Our target was S-adenosylmethionine decarboxylase proenzyme from Bacillaceae.

Target sequence: MTKEGKHIIIDAFECNSTHLNDINFLEEMCKKAALDADMEILYSYFHQFHPQGVTGVLVLSTSHLSIHTWPEERYVSLDFYTCGTLELTPQVEFLIKELSSKQAMVYSISRGVSYPQSINCEELGS

Starting minibinder sequence: GERLVREIIEEMKRFIRALAAVMRKHGYEDIPRTLASIAYHIAMAYIRHYGVGREDARRILREVRAEIERVLRQ

Co-folded model of the target and the binder:
Amino acid sequence: MTKEGKHIIIDAFECNSTHLNDINFLEEMCKKAALDADMEILYSYFHQFHPQGVTGVLVLSTSHLSIHTWPEERYVSLDFYTCGTLELTPQVEFLIKELSSKQAMVYSISRGVSYPQSINCEELGS
Amino acid sequence: GERLVREIIEEMKRFIRALAAVMRKHGYEDIPRTLASIAYHIAMAYIRHYGVGREDARRILREVRAEIERVLRQ
């Protein structure tokens, strides 16, 4: 069964607002997280909004990561969709640290026909 | 305005075509679901950021859906 997956959602608060408007920093940060997880990056798309804010997505061989920033709110939304057994705790911690987020909410949603359905929430900070 | 909405639609079409091509080249297993998920997430980011009105947002999402369907038929 390849229908099992995990959707990790990160709401990062009180981030460094300068980093949140830095498209090159954000793209490299996301790429490093994916590469450190031994993932193959197939496509990268990042867009700089005006006057501020960045949206981006990395398309990986079996997953994807998306990021959306609101520098004026010091807030970042990140989404990771992965195969159900992949553990990404180090990548989540890395992202929170790189964003200098003082409070982040991390939601894990398990999905699939044979996988127990669950939603877990953790509060983290850097 | 109308020019912003048109620019968003064209950017989304370029993105959808490029992404679909990459997924096919790599032999991605579930192209329809993954392509749609990513495309709608990015479209919603544009809509939220620019505060696009409800009717224009529906137009953008309609064009995104149409382009997804178009590339999946290829």

Every structure and every shift in binding here was predicted by computer, and none was checked by experiment.

## Step 1: H49L

We began on the binder's second helix, where H49L replaced a polar ring with a hydrophobic side chain. The starting design could not be placed reliably on the target, so the histidine's partners were unknown.

The prediction, in short, was a setback. The variant's position was uncertain too, leaving no contacts to explain why, and H49 stayed.

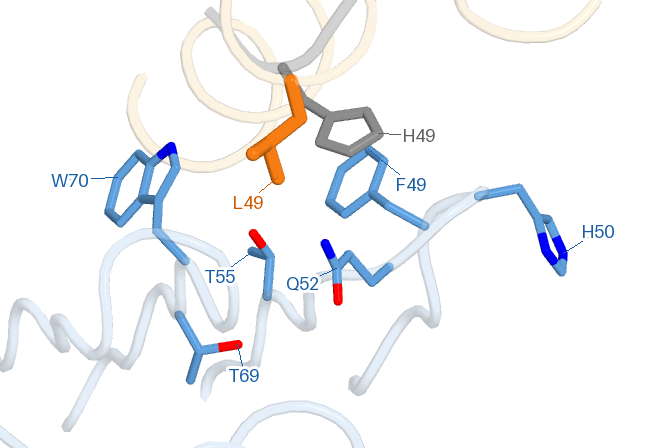
H49L near target F49, H50, Q52, T55, T69 and W70, with the old side chain gray, the new one orange and target residues blue. These views use one predicted model apiece and draw its polar contacts as dashes; some don't hold up in repeat predictions, and the text doesn't count them.

## Step 2: Y28F

In the loop between the binder's helices, Y28F removed the hydroxyl from a tyrosine whose contacts were likewise unknown.

The calculation suggested essentially unchanged binding. We still had no dependable picture of the complex, and the starting design remained the baseline, our best design so far.

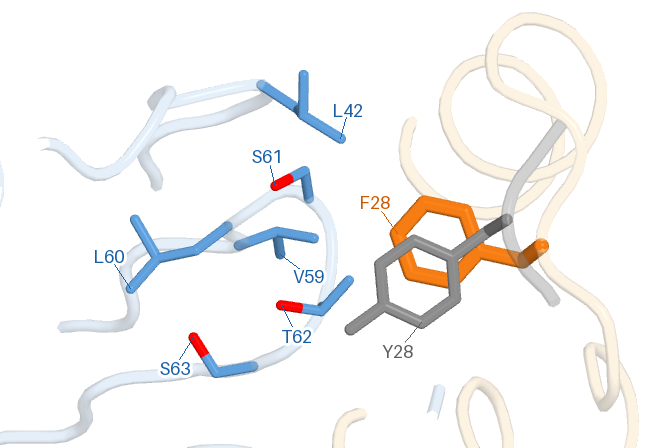
Y28F beside target L42 and the stretch from V59 to S63.

## Step 3: F15W

On the binder's first helix, F15W enlarged an aromatic side chain with no assignable partners as yet.

This binder was predicted to be weaker than the baseline. Tryptophan may have been too bulky, but without a trustworthy placement that was only a guess. The swap was dropped.

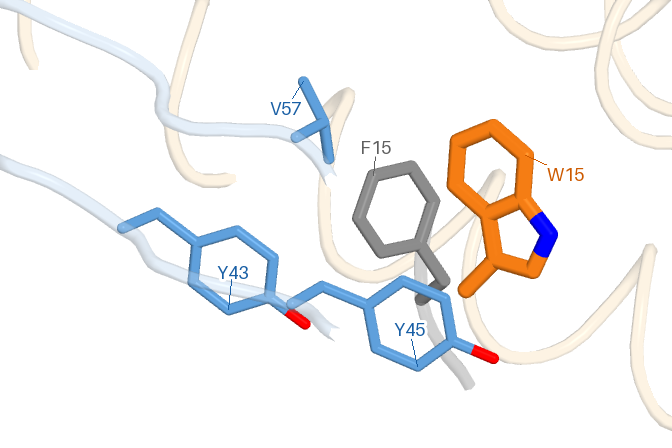
F15W with target Y43, Y45 and V57.

## Step 4: Y46F

Back on the second helix, Y46F took the hydroxyl off another binder tyrosine with unresolved contacts.

Modelled in complex with the target, this variant seemed a stronger binder. It also settled into a credible position, with F46 resting against H47 on a target strand and F49 in the adjoining loop. Ring against ring was plausible chemistry, though it did not explain why losing the hydroxyl helped. Y46F entered the baseline.

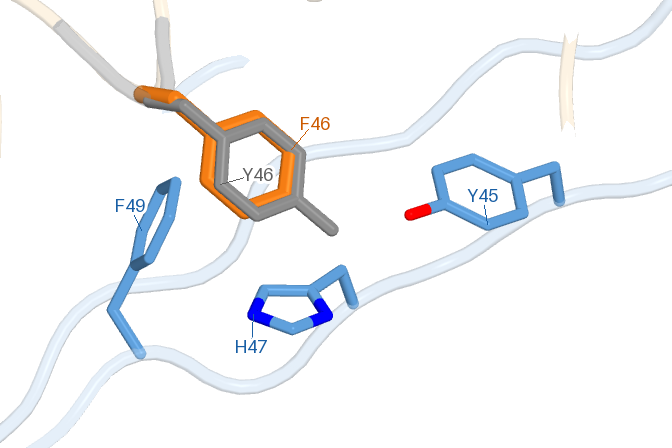
Y46F with target Y45, H47 and F49.

## Step 5: H41D

On the same helix, H41D put a short acid in place of a histidine that hydrogen-bonded to target S66 and H68, both on one strand, and lay against H68.

Our model estimated that the swap greatly boosted binding. Aspartate kept the same contacts, while binder A45 gained one with target F49. Perhaps a compact, negatively charged group suited the serine and histidine better and let the helix sit more snugly. H41D was carried forward.

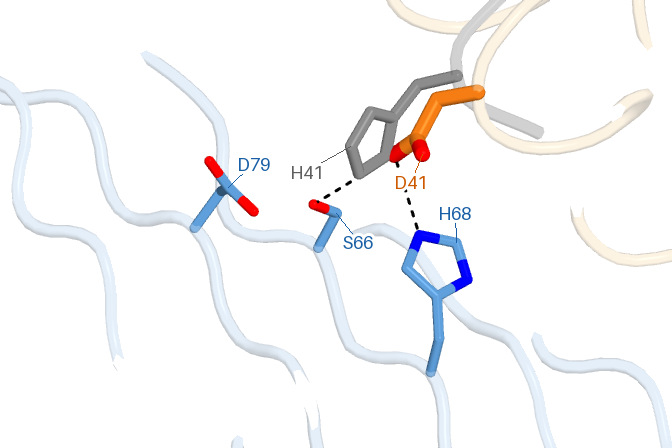
H41D with target S66, H68 and D79.

## Step 6: D41Q

D41Q then exchanged that aspartate, with its hydrogen bonds to target S66 and H68, for a longer, neutral amide.

The variant's predicted grip was looser than before. Glutamine bonded to both partners and still leaned on H68, so the contacts alone could not account for it. Histidine had done all that too, which suggested that aspartate's charge or short reach mattered. D41 stayed.

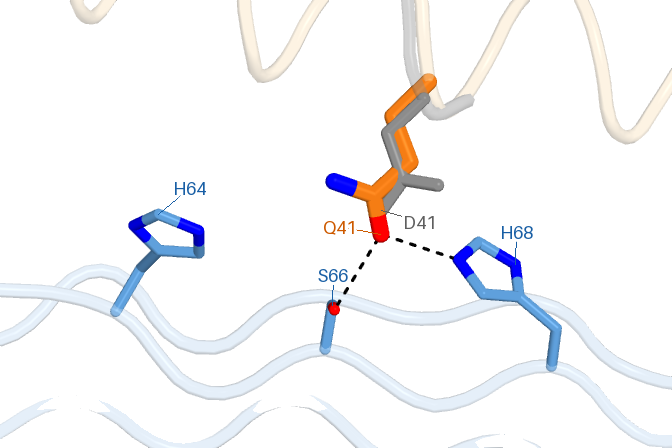
D41Q with target H64, S66 and H68.

## Step 7: F15L

Returning to the first helix, F15L put leucine in place of a ring that we could now see lying across target strand residues Y43, Y45 and V57.

The computed verdict was an improvement. Leucine touched only Y45, but binder L19 now reached target Y43. Since the larger tryptophan had fared poorly, one reading was that less bulk let this helix fit more comfortably. F15L joined the baseline.

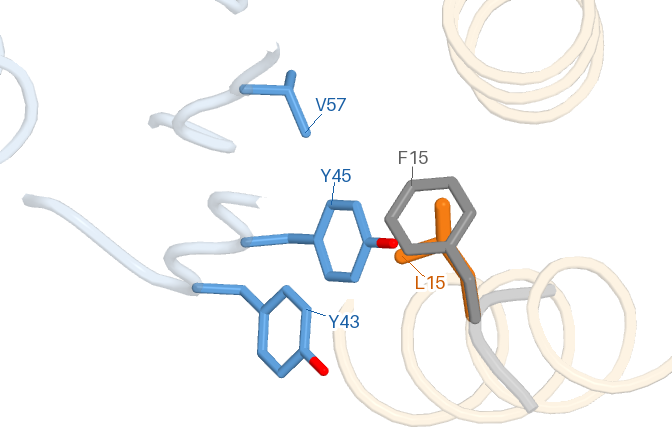
F15L with target Y43, Y45 and V57.

## Step 8: Y50S

On the second helix, Y50S traded a tyrosine that touched target F49 for a small serine.

Evaluating the swap suggested about the same binding. Serine made no consistent contact with the target, so the ring seemed dispensable, possibly because other binder residues also covered F49. The baseline kept Y50.

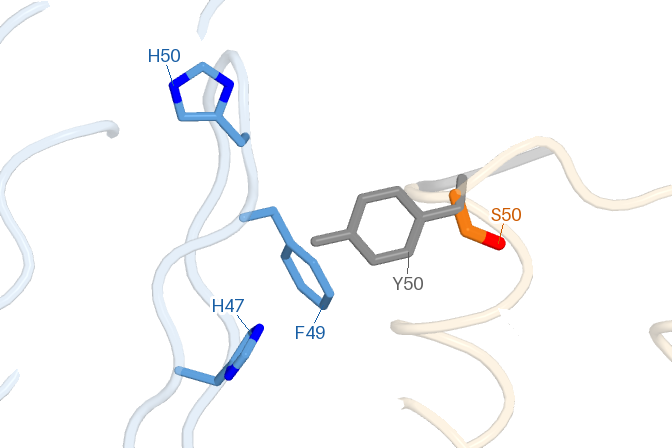
Y50S with target H47, F49 and H50.

## Step 9: F46S

One helical turn back, F46S put serine in place of the phenylalanine that rested on target H47 and F49.

This binder came out far weaker than the baseline in the prediction. Serine still touched F49 but lost H47, and binder A45 lost its contact with target T55. A large ring here probably both filled space against the target and held the neighbouring helix surface in place. F46 was retained.

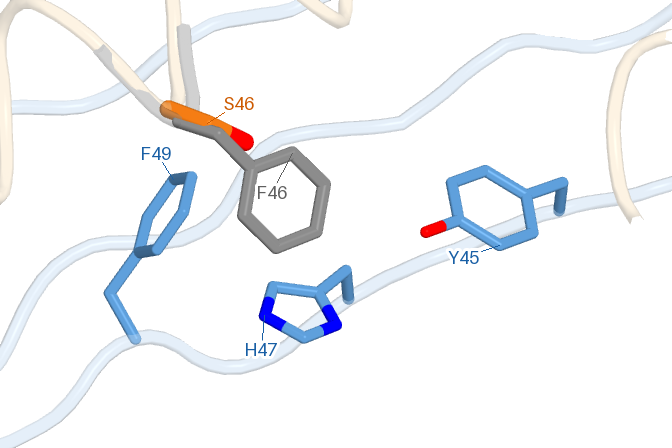
F46S with target Y45, H47 and F49.

## Step 10: Y28W

Y28W enlarged the binder's loop tyrosine, which nestled against target V59, S61 and T62 and hydrogen-bonded to the backbone of L60 and S63.

In the modelled complex, the variant seemed no different as a binder. Tryptophan stayed against V59 and S61, gave up T62, and bonded to the backbone of S61 instead. The site apparently accepted more than one aromatic arrangement. Y28 remained.

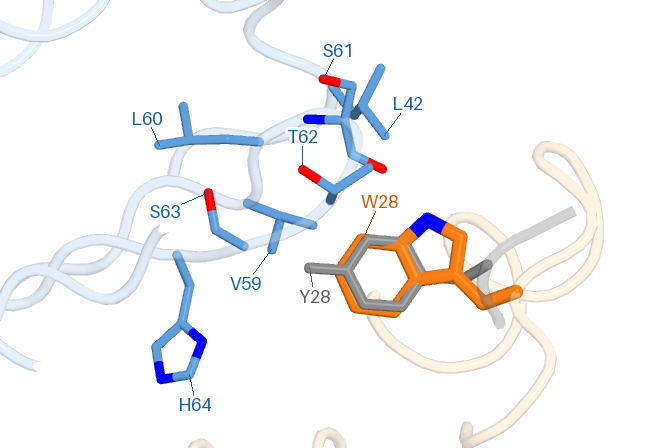
Y28W beside target L42 and the stretch from V59 to H64.

## Step 11: F46Y

F46Y restored the hydroxyl to the second-helix ring that sat against target H47 and F49.

Our model estimated no appreciable change in binding. Tyrosine kept both contacts and added hydrogen bonds to target Y45 and H47, whose benefit may have been offset by the cost of shedding water. Phenylalanine's earlier advantage thus seemed to depend on context, since binder positions 41 and 15 had changed in the meantime. The baseline kept F46.

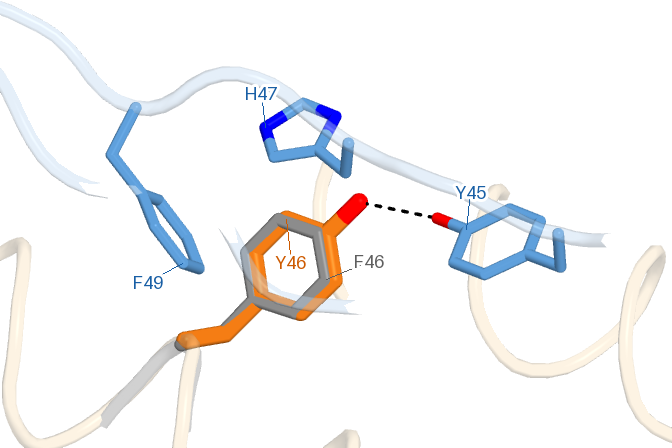
F46Y with target Y45, H47 and F49.

## Step 12: I38H

Earlier in the second helix, I38H brought a polar ring to a spot where isoleucine pressed against target strand residues V57 and H64.

The computed hold on the target was looser than before. Histidine touched the same pair, but binder Y28 lost its packing against target V59 and S61 and its bond to the S63 backbone. Histidine's shape or polarity may have disturbed the nearby loop. I38 stayed.

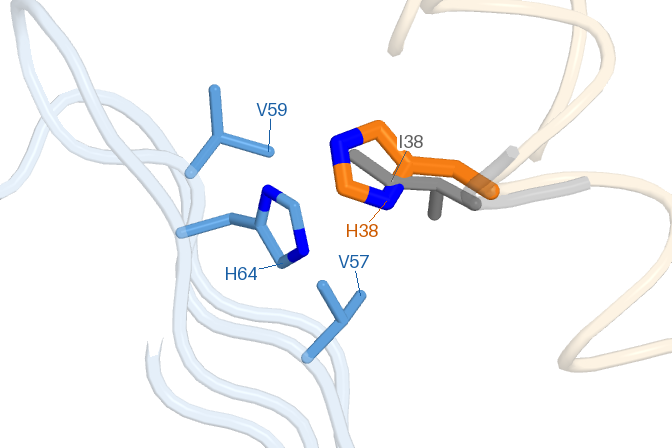
I38H with target V57, V59 and H64.

## Step 13: H26N

Near the end of the first helix, H26N replaced a histidine touching target L42 with a smaller amide.

Overall, the predicted change was neutral. Asparagine also reached L42, suggesting that this contact did not require a ring. The swap was not carried forward.

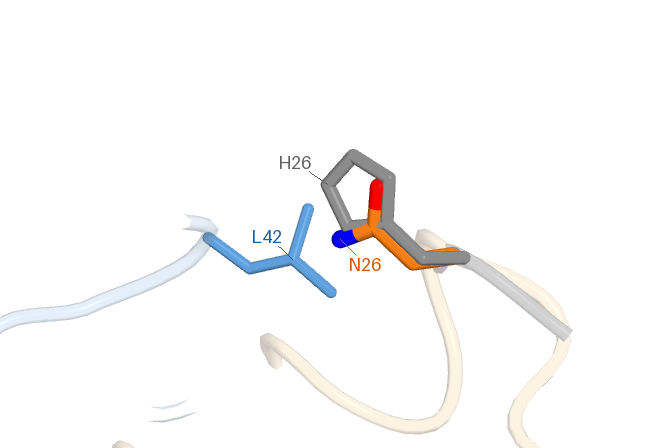
H26N next to target L42.

## Step 14: A18E

Also on the first helix, A18E introduced a long acidic side chain where alanine met target Y43.

The calculation pointed to much the same binding. Glutamate kept that contact and added a hydrogen bond to Y43, while binder R33 came close to target R111. Repulsion between those positive charges might have cancelled the gain, or the new bond may have been worth little. A18 remained.

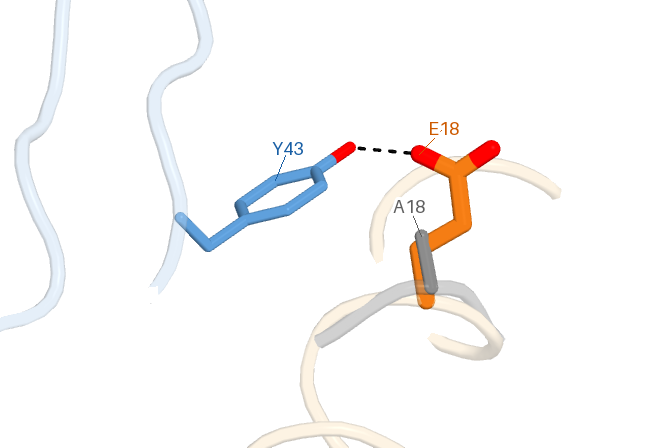
A18E next to target Y43.

## Step 15: L15V

L15V shortened the first-helix leucine that lay against target Y45.

The resulting binder was predicted to be comparable to the baseline. Valine still touched Y45, and binder I42 gained contacts with target Y45 and V57, perhaps using the freed space. Either modest aliphatic side chain seemed to serve, and L15 stayed.

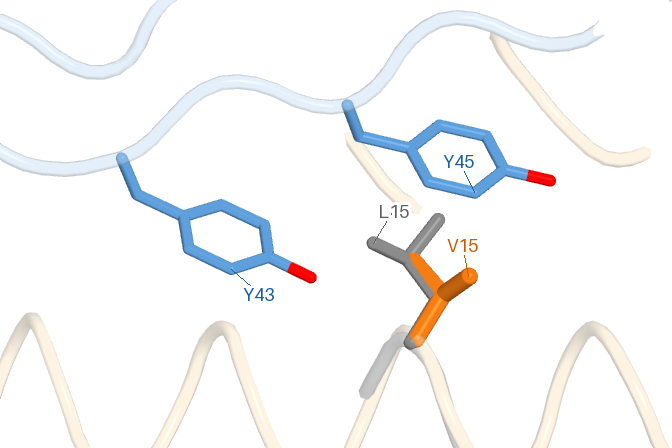
L15V with target Y43 and Y45.

## Step 16: E29L

In the binder's loop, E29L put leucine in place of a glutamate that touched target M1 and hydrogen-bonded to its backbone.

Modelled with the target, the variant appeared neither stronger nor weaker. Leucine lost M1 and only grazed target T2, so the link to that probably flexible chain end seemed to contribute little. E29 was kept.

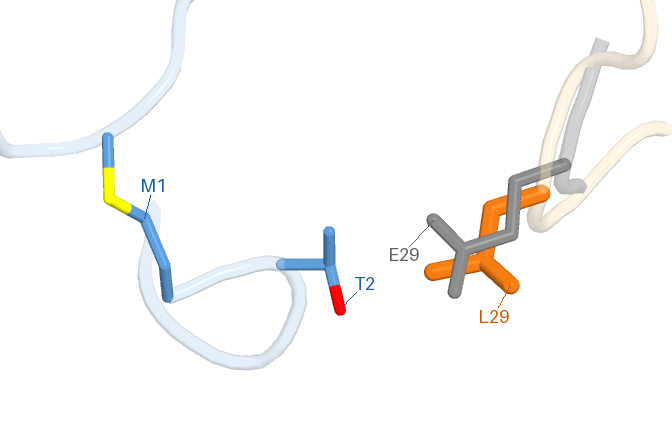
E29L with target M1 and T2.

## The best design and what the predictions favored

The best of the series was the baseline from step 7, carrying F15L, H41D and Y46F. It was predicted to bind far better than the start, with a confidently modelled interface.

Final sequence: GERLVREIIEEMKRLIRALAAVMRKHGYEDIPRTLASIAYDIAMAFIRHYGVGREDARRILREVRAEIERVLRQ

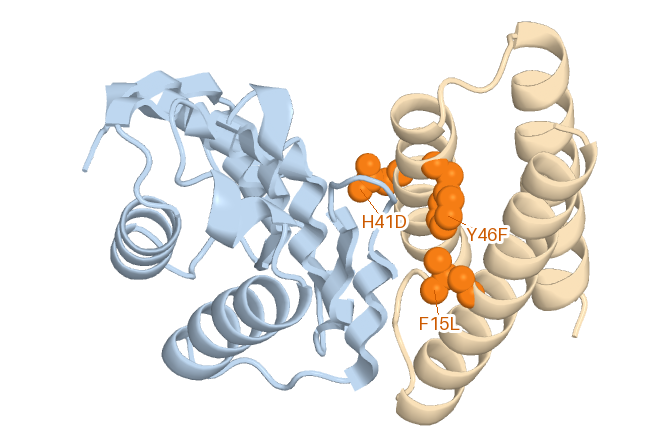
The whole final complex, with the target pale blue, the binder pale orange and the side chains that differ from the start as orange spheres.

So what did this target want? The predictions favored two helices laid against its strands, with three binder positions standing out. Position 41 did best with a short acid facing target S66 and H68, position 46 with an aromatic ring against target H47 and F49, and position 15 with leucine or valine against target Y45.

They also favored keeping the binder's hydrophobic I38 against target V57 and H64, and its H49, which in the final model touched target F49, G53 and W70 and bonded to the T69 backbone, something a leucine side chain could not do. Binder position 28 tolerated each aromatic tried, and the swaps at 18, 26, 29 and 50 mattered little.

The choices to avoid, by these predictions, were large rings at binder position 15, histidine at 38, histidine or glutamine at 41, leucine at 49 and serine at 46. Extra hydrogen bonds alone were no guarantee of better predicted binding.